Antibody Fv variants against a putative flagellar FlbD family protein

The binder covered an exposed, acidic strand of the target and the largely hydrophobic face of a neighboring helix. The target was a putative flagellar FlbD family protein from Bacillota, possibly a single domain of it. All structures and binding changes described here came from computation, and none was observed in an experiment.

Target sequence: MIKLTKFNSQTNKKGEFVLNAEIIETIEETPDTVITLTNGKKFIVEEAMDEIVRRVMKYRRALHQF

Starting Fv: VH: QVQLVQSGAEVKKPGSSVKVSCKASGGRINSLAISWVRQAPGQGLEWMGWIYAFLDEANYAQKFQGRVIITADESSNTAYMELNSLKSEDTAVYYCAKLQIIYGSITLSVHLQYFDIWGQGTMVTVSS VL: DIVLTQTPLSLPVSLGDQASISCRSSQSLDDSDGYRSLHWYLQKPGQSPKLLIYKISNRASGVPDRFSGSGSGTDFTLKISRVEAEDLGVYFCSQAAGSTSVTFGAGTKLELK

Here is the predicted structure of the unmutated complex.
């Protein structure tokens, strides 16, 4: 599980949420960071592509150590 | 917005090397995929290669393999392209460009897409 | 490698004309997992290339709606509904394959009659 942030324009507040890293299929910046899940669902998040990749790699390393 | 500013024009002799710089502003060079594209006078565009320093990954077009070195320096926020063993046919304008990619998280793969921001170009003339 | 063939190589127009530029790929771009597509650049005289259309039909920031892109498979088209003086220059299509190959069409020069 990794923590990500999307902007909620109605509350003018960044909304944190937790996502299973294993269902992230693609990450792209155009220029917004868009995550596409394996089921085709898309999220626009505040984190940059390289930060998300770091979090996914950290998650995978944690699983491997146990 | 990211901007890319390149070093000035160069005149080189055959057999020498050239190193063109590409300084980024509005973003960190290590977080950018940077590509190099050249254009000989009156000709089309020719892709040379790319670097993404965050992933420690660089690839070169087959034509330039063994002659080109693409690097990035985080402390100066600058990417570089070095072309060795220069010939007269290497006379061209050399562009750096910000490369948009798709990262495949399942397959751990990078997929090149398009160039959204270009440097102003650097003329390199190779003559005796 | 995928070859991109642009036609015409030169397109003389009058201001206000509609213009149409073709790009044909040697292989279908439809079989990609969303990773392969076709893009267009404009290089105005004395300038760097600039992104015009990405992923077939999406206009880059600041590109007027008189520009439209379309196509699928091997056949792609860029259209300008009414040519203006600032549209003159060379148009390039491009595609990328994986992380090791980017190719460009030879270019189409849009110029006044």
């Amino acid at each position: 599980m990794i923590k990500l942030t999307k902007f909620n324009s109605q509350t003018n507040k960044k909304g944190e949420f937790v996502l299973n890293a294993e269902i992230i299929e693609t990450i792209e910046e155009t220029p917004d960071t868009v995550i596409t899940l394996t089921n085709g669902k898309k999220f626009i998040v505040e984190e940059a592509m390289d930060e998300i990749v770091r979090r996914v790699m950290k998650y995978r390393r944690a699983l491997h150590q146990f | 917005q990211v901007q890319l500013v390149q070093s000035g024009a160069e005149v080189k002799k055959p057999g020498s090397s050239v190193k063109v710089s590409c300084k980024a502003s509005g973003g960190r060079i290590n977080s950018l995929a940077i590509s190099w594209v050249r254009q000989a006078p009156g000709q089309g565009l020719e892709w040379m290669g790319w670097i993404y320093a965050f992933l420690d990954e660089a690839n070169y077009a087959q034509k330039f393999q063994g002659r080109v070195i693409i690097t990035a320096d985080e402390s100066s926020n600058t990417a570089y392209m070095e072309l060795n063993s220069l010939k007269s046919e290497d006379t061209a304008v050399y562009y750096c460009a910000k490369l948009q990619i798709i990262y495949g998280s399942i397959t751990l793969s990078v997929h090149l897409q398009y160039f959204d921001i270009w440097g102003q170009g650097t003329m390199v003339t190779v003559s005796s | 490698d995928i070859v991109l063939t642009q036609t015409p190589l030169s397109l003389p127009v009058s201001l206000g004309d509609q213009a149409s530029i073709s790009c044909r790929s040697s292989q279908s771009l439809d079989d990609s997992d969303g990773y392969r597509s076709l893009h267009w650049y404009l290089q105005k005289p004395g300038q760097s290339p600039k992104l015009l259309i990405y992923k077939i039909s999406n206009r880059a920031s600041g590109v007027p709606d008189r520009f439209s892109g379309s196509g699928s498979g091997t056949d792609f088209t860029l259209k300008i509904s009414r040519v203006e003086a600032e549209d003159l220059g060379v148009y390039f299509c491009s595609q990328a394959a994986g992380s090791t190959s980017v190719t460009f069409g030879a270019g189409t020069k849009l110029e006044l009659k």

Residues were numbered sequentially along each chain, not by an antibody scheme. In the starting design, CDR-H3 ran along target residues I24 to E29, with heavy-chain Y103 and S105 pairing backbone to backbone with the strand. On the helix, heavy-chain S31 hydrogen-bonded to target D50, heavy-chain F54 lay against target D50 and V53, and heavy-chain I101 met target M49. Light-chain Y35 rested on target T26, and light-chain K55 formed a salt bridge with target E28. Each variant was built on the best design up to that point, called the reference, and compared with it.

Variant 1. Heavy-chain I102→K replaced a CDR-H3 isoleucine that lay against target T26 and E28. The predicted effect on binding was strongly negative. The complex could not be modelled with confidence, so there were no new contacts to read. A lysine near a glutamate might look attractive, but the branched isoleucine probably supplied a compact nonpolar surface that a flexible, charged chain could not.

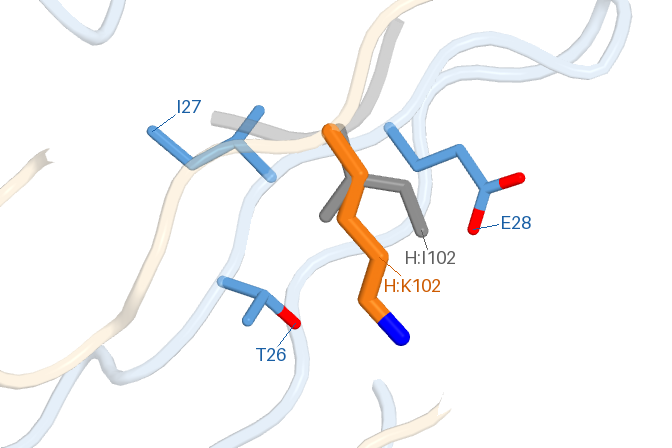
Heavy-chain I102→K laid onto the earlier design's pose near target T26, I27 and E28, with the old side chain gray, the new one orange and target residues blue. Each close-up shows one of several predicted models, with close polar atoms joined by dashes; some don't hold up in repeat predictions, and the text doesn't count them.

Variant 2. Heavy-chain Q100→E altered a CDR-H3 glutamine that hydrogen-bonded to the backbone of target E29. In the model, the replacement appeared to impair binding severely. No reliable binding geometry emerged. Glutamate lacks the amide's hydrogen-bond donor and would bring negative charge close to target E28 and E29, either of which could account for the loss.

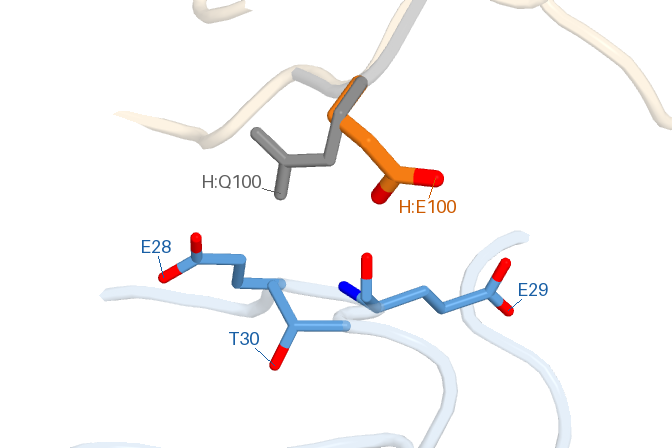
Heavy-chain Q100→E laid onto the earlier design's pose, with target E28, E29 and T30.

Variant 3. Heavy-chain I102→F put an aromatic ring in place of the isoleucine over target T26 and E28. This variant was predicted to be a badly compromised binder. Its placement on the target was uncertain. Since phenylalanine is also nonpolar, the position seemed to depend on size and shape as well as hydrophobicity.

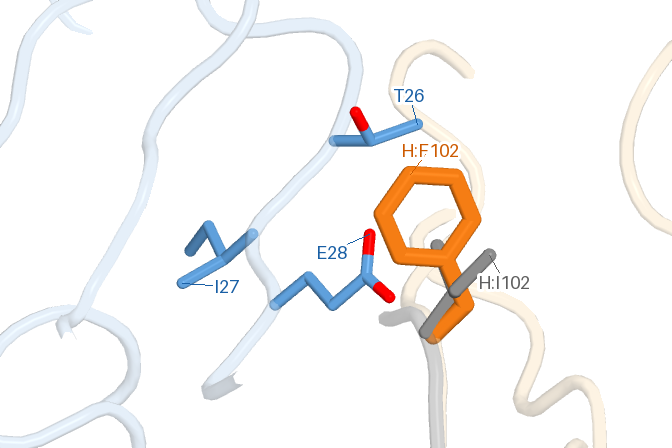
Heavy-chain I102→F laid onto the earlier design's pose, with target T26, I27 and E28.

Variant 4. Heavy-chain Q100→N and S105→T were made together. The glutamine had bonded to the backbone of target E29, while the serine had touched target I24 and used its own backbone to bond with target E25 and R60. Predicted binding improved, and both replacements entered the reference. Heavy-chain N100 kept the backbone bond and also leaned on target E28. Heavy-chain T105 kept the main-chain bonds, added hydrogen bonds to the backbone of target I24 and E25, and reached target I27. Heavy-chain Y103 meanwhile shifted its packing from target I27 to M49. A shorter amide and an extra methyl group may have fitted the strand more closely, but their contributions could not be separated.

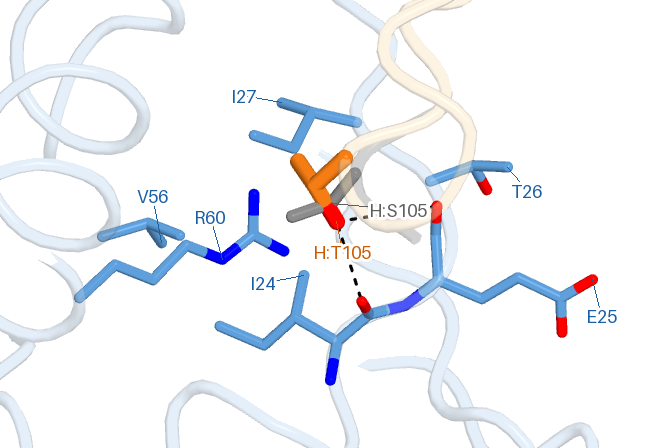
Heavy-chain S105→T with target I24, E25, T26, I27, V56 and R60.

Variant 5. Heavy-chain Y114→F removed the hydroxyl from a CDR-H3 tyrosine that only grazed target E28 and T30. With it in place, the target was predicted to be engaged about as well as by the reference, which was retained. The phenylalanine was just as peripheral, suggesting that the hydroxyl contributed little.

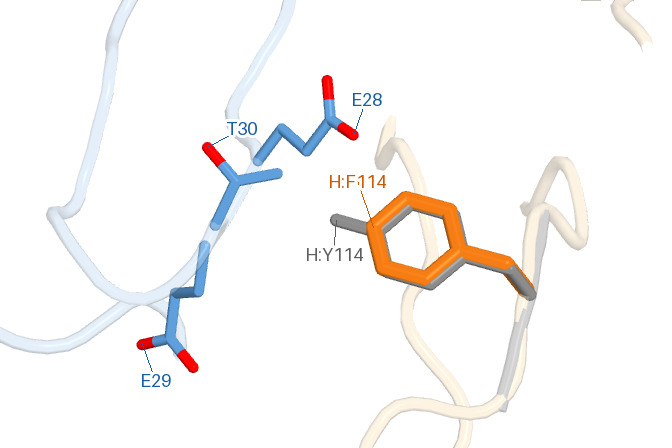
Heavy-chain Y114→F with target E28, E29 and T30.

Variant 6. Heavy-chain R28→Q in CDR-H1 was combined with Y52→I in CDR-H2. The arginine had sat near the similarly charged target R54, and the tyrosine had brushed target M49 and D50. Computed affinity was raised, and this pair was carried forward. Neither new side chain held a lasting contact with the target. Heavy-chain F54 gained target M49 and left target R54, heavy-chain L108 gained target M57, and heavy-chain Y103 lost target M49. Relief of charge repulsion and a resettling against the helix were both plausible causes, and neither replacement was tested alone.

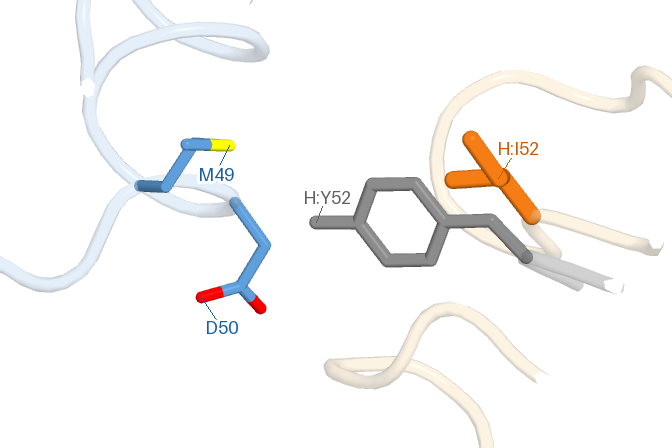
Heavy-chain Y52→I with target M49 and D50.

Variant 7. Heavy-chain I102→F and L108→W enlarged two CDR-H3 residues, the first lying on target T26 and E28 and the second on target M57. The effect on modelled binding was sharply negative. The model found no dependable arrangement of the complex. The phenylalanine had been enough to cause a similar loss in variant 3, so little could be concluded about the tryptophan.

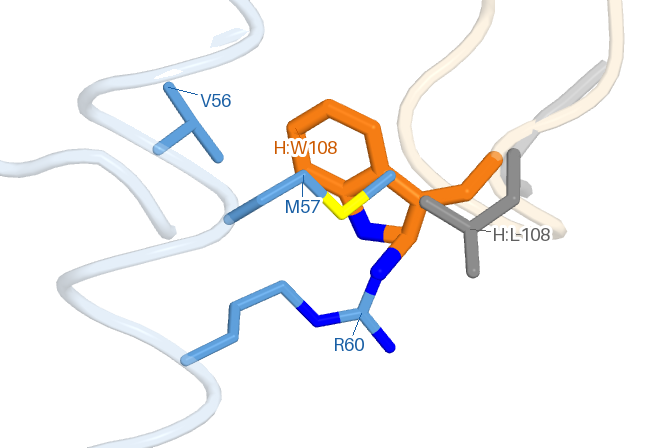
Heavy-chain L108→W with target V56, M57 and R60.

Variant 8. Heavy-chain Y103→R replaced the tyrosine whose backbone paired with target I27 and whose ring lay on target V53. The replacement appeared to weaken predicted binding greatly. The docking was too uncertain to assign contacts. Arginine could in principle keep the backbone bond, so the likelier problem was a charged group among the nonpolar residues where strand and helix met.

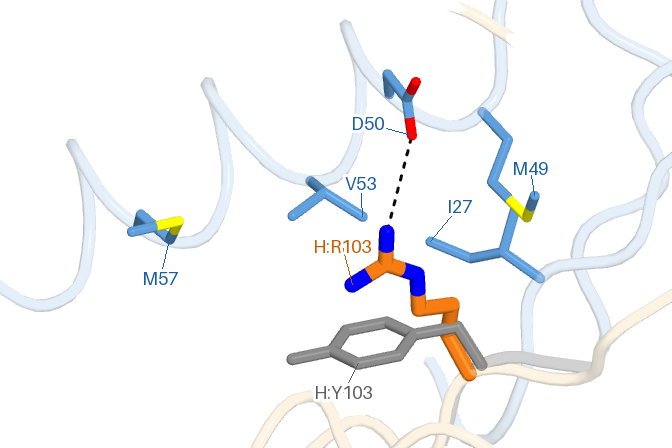
Heavy-chain Y103→R with target I27, M49, D50, V53 and M57.

Variant 9. Heavy-chain Y103→H and T105→N changed both residues that paired with the strand. The tyrosine had contacted target I27 and V53, and the threonine target I24, E25, I27 and R60. The variant behaved in the model as a much poorer binder. It gave no trustworthy structure of the complex. Both replacements reduced nonpolar surface facing a hydrophobic patch, a possible cause that could not be assigned to either one.

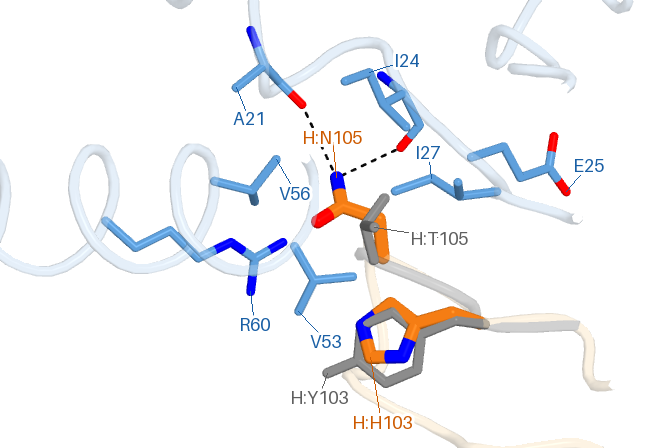
Heavy-chain T105→N and Y103→H with target A21, I24, E25, I27, V53, V56 and R60.

Variant 10. Heavy-chain Y103→V and T105→V removed the ring that lay on target V53 and the hydroxyl that bonded to the backbone of target I24 and E25. Predicted binding remained comparable, and the reference was unchanged. Both valines preserved the backbone pairing. Heavy-chain V103 touched target M49, and heavy-chain V105 nestled against target I24 through I27 and V56, although heavy-chain I106 lost target I24 and E25. Neither ring nor hydroxyl was indispensable in this combination, perhaps because valine favors strand geometry and supplied compensating nonpolar contact.

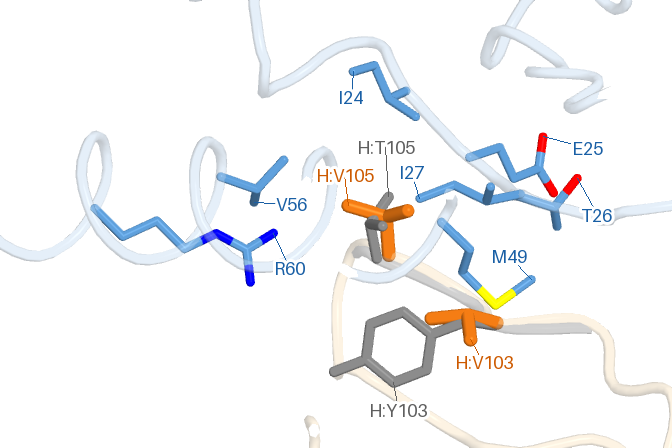
Heavy-chain T105→V and Y103→V with target I24, E25, T26, I27, M49, V56 and R60.

Variant 11. Heavy-chain F54→M replaced the CDR-H2 ring resting on target M49 and D50. With methionine in place, the target was predicted to be engaged far less well than by the reference. The methionine touched the same residues, so the contacts did not explain the loss. A flat, rigid ring may simply have covered the helix better than a flexible chain.

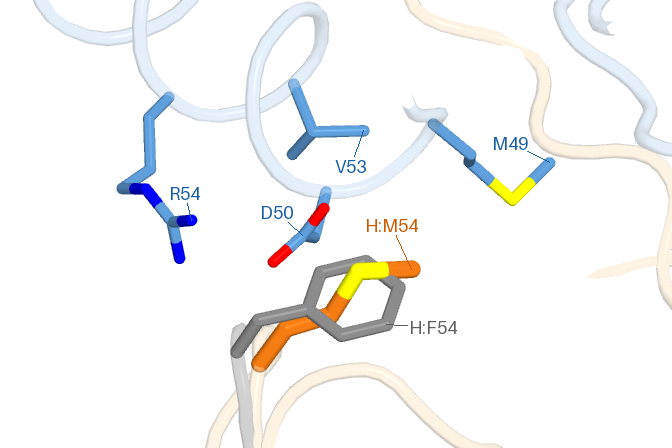
Heavy-chain F54→M with target M49, D50, V53 and R54.

Variant 12. Light-chain K55→L replaced the CDR-L2 lysine that formed the salt bridge with target E28. Relative to the reference, expected affinity was greatly lowered. The Fv could not be confidently positioned. Leucine cannot pair with a carboxylate, and probably left target E28 at the interface without a compensating charge.

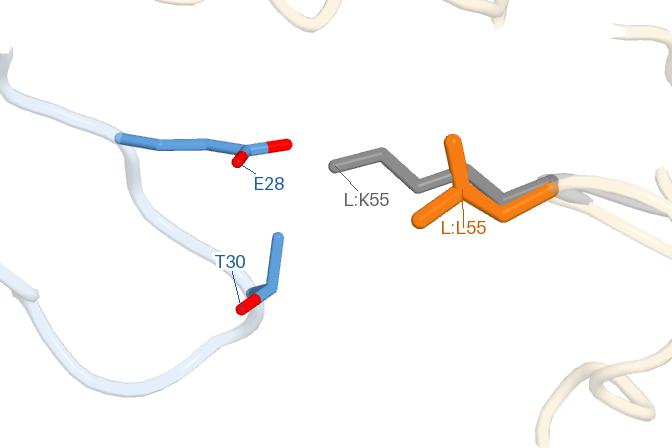
Light-chain K55→L laid onto the earlier design's pose, with target E28 and T30.

Variant 13. Heavy-chain G104→N added a side chain to a CDR-H3 position that had made only glancing contact with target E25 and T26. The predicted effect on binding was positive, and this variant became the reference. The asparagine lay against both residues, while heavy-chain T105 gave up its side-chain bond to the backbone of target E25. A modest polar group seemed to fill unused space over this polar face of the strand, and replacing glycine may also have steadied the loop.

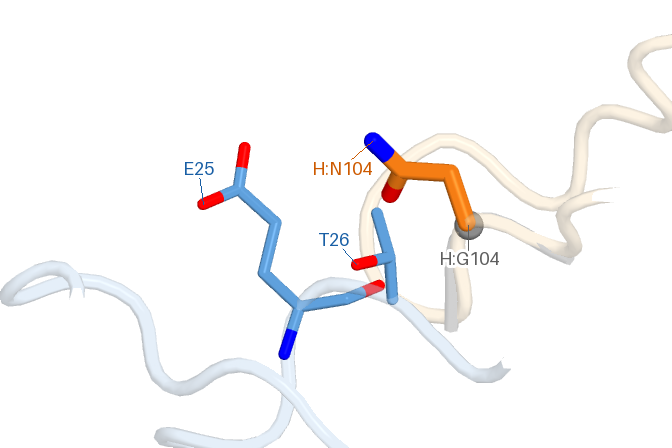
Heavy-chain G104→N with target E25 and T26.

Variant 14. Heavy-chain L55→W, at a CDR-H2 position that skimmed target V53, was paired with heavy-chain I102→K over target T26 and E28. The pair appeared to impair modelled binding heavily. The tryptophan settled on target V53, and the lysine lay along target T26 and E28 without forming a salt bridge. Heavy-chain F54 lost target M49, heavy-chain N104 lost target E25, and heavy-chain I106 lost target I24. Given variant 1, the lysine was the likelier cause, and the tryptophan's own effect stayed unknown.

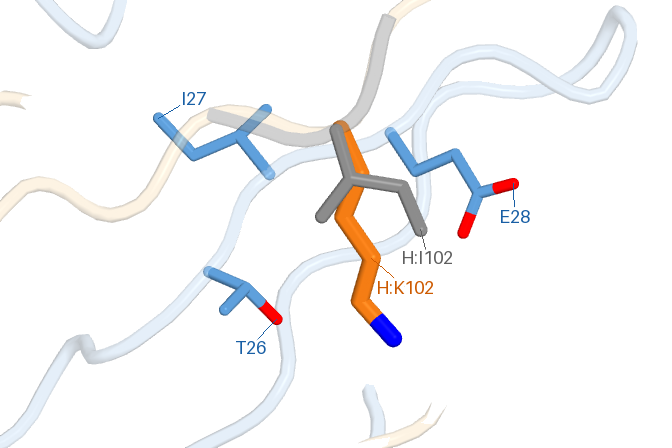
Heavy-chain I102→K with target T26, I27 and E28.

Variant 15. Heavy-chain Y103→A and T105→S trimmed the side chains that lay on target V53 and I27, respectively. This variant was computed to be a severely compromised binder. The backbone bonds survived, but both of those side-chain contacts disappeared. The smaller residues touched target M57 instead, and heavy-chain F54 picked up target V53. Set beside the valines of variant 10, this suggested that strand pairing needed support from enough nonpolar bulk at these positions.

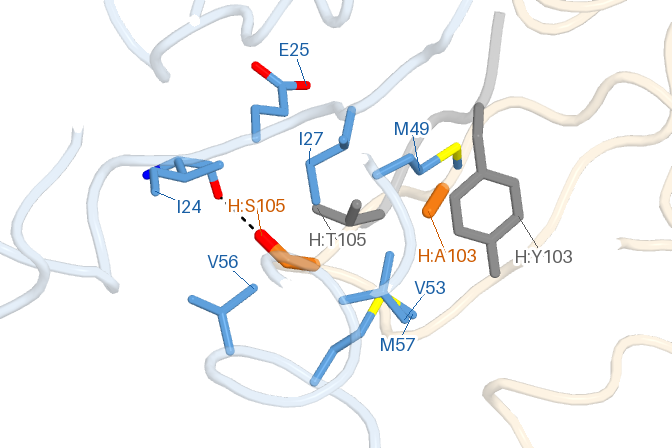
Heavy-chain T105→S and Y103→A with target I24, E25, I27, M49, V53, V56 and M57.

Variant 16. Heavy-chain N100→H and N104→F put rings in place of the asparagine bonded to the backbone of target E29 and the one lying on target E25 and T26. Predicted binding deteriorated steeply. The histidine kept the backbone bond and also touched and hydrogen-bonded to target E28, while the phenylalanine retained only target T26. Heavy-chain I106 lost target E25, though heavy-chain F54 gained target V53 and heavy-chain T105 gained packing with target I24. These contacts did not clearly explain the drop. Either ring may have been too bulky for the strand.

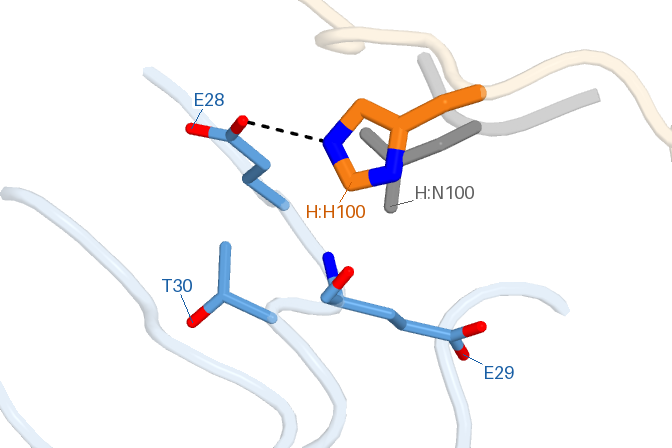
Heavy-chain N100→H with target E28, E29 and T30.

The best design overall was variant 13, carrying heavy-chain R28→Q, Y52→I, Q100→N, G104→N and S105→T. It was predicted to bind far better than the starting Fv, and its interface was modelled with confidence.

Final Fv: VH: QVQLVQSGAEVKKPGSSVKVSCKASGGQINSLAISWVRQAPGQGLEWMGWIIAFLDEANYAQKFQGRVIITADESSNTAYMELNSLKSEDTAVYYCAKLNIIYNTITLSVHLQYFDIWGQGTMVTVSS VL: DIVLTQTPLSLPVSLGDQASISCRSSQSLDDSDGYRSLHWYLQKPGQSPKLLIYKISNRASGVPDRFSGSGSGTDFTLKISRVEAEDLGVYFCSQAAGSTSVTFGAGTKLELK

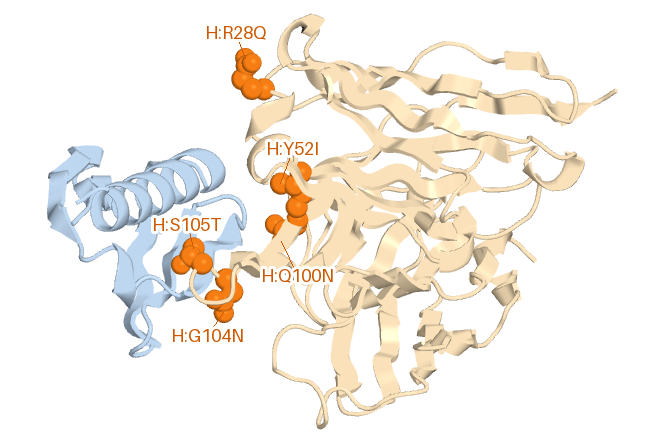
The whole final complex, with the target pale blue, the binder pale orange and side chains that differ from the start as orange spheres.

For this target, the predictions favored a CDR-H3 that paired with the backbone of target E25 and I27 through heavy-chain positions 105 and 103. Those positions did best with substantial, uncharged side chains offering nonpolar surface, either Y103 with T105 or valine at both. Along the strand, the model preferred isoleucine at heavy-chain 102 over target T26 and E28, a neutral amide at heavy-chain 100 for the backbone of target E29, and asparagine at heavy-chain 104. It also favored lysine at light-chain 55 opposite target E28 and phenylalanine at heavy-chain 54 against the helix. Heavy-chain S31, I101 and I106 and light-chain Y35 kept their contacts but were never varied.

The predictions argued against negative charge at heavy-chain 100, positive charge at heavy-chain 102 or 103, a ring at heavy-chain 102, and loss of the light-chain salt bridge or the heavy-chain F54 ring. On the evidence of paired replacements only, they also disfavored very small or more polar residues at heavy-chain 103 and 105, rings at heavy-chain 100 and 104 together, and possibly a positive charge near target R54.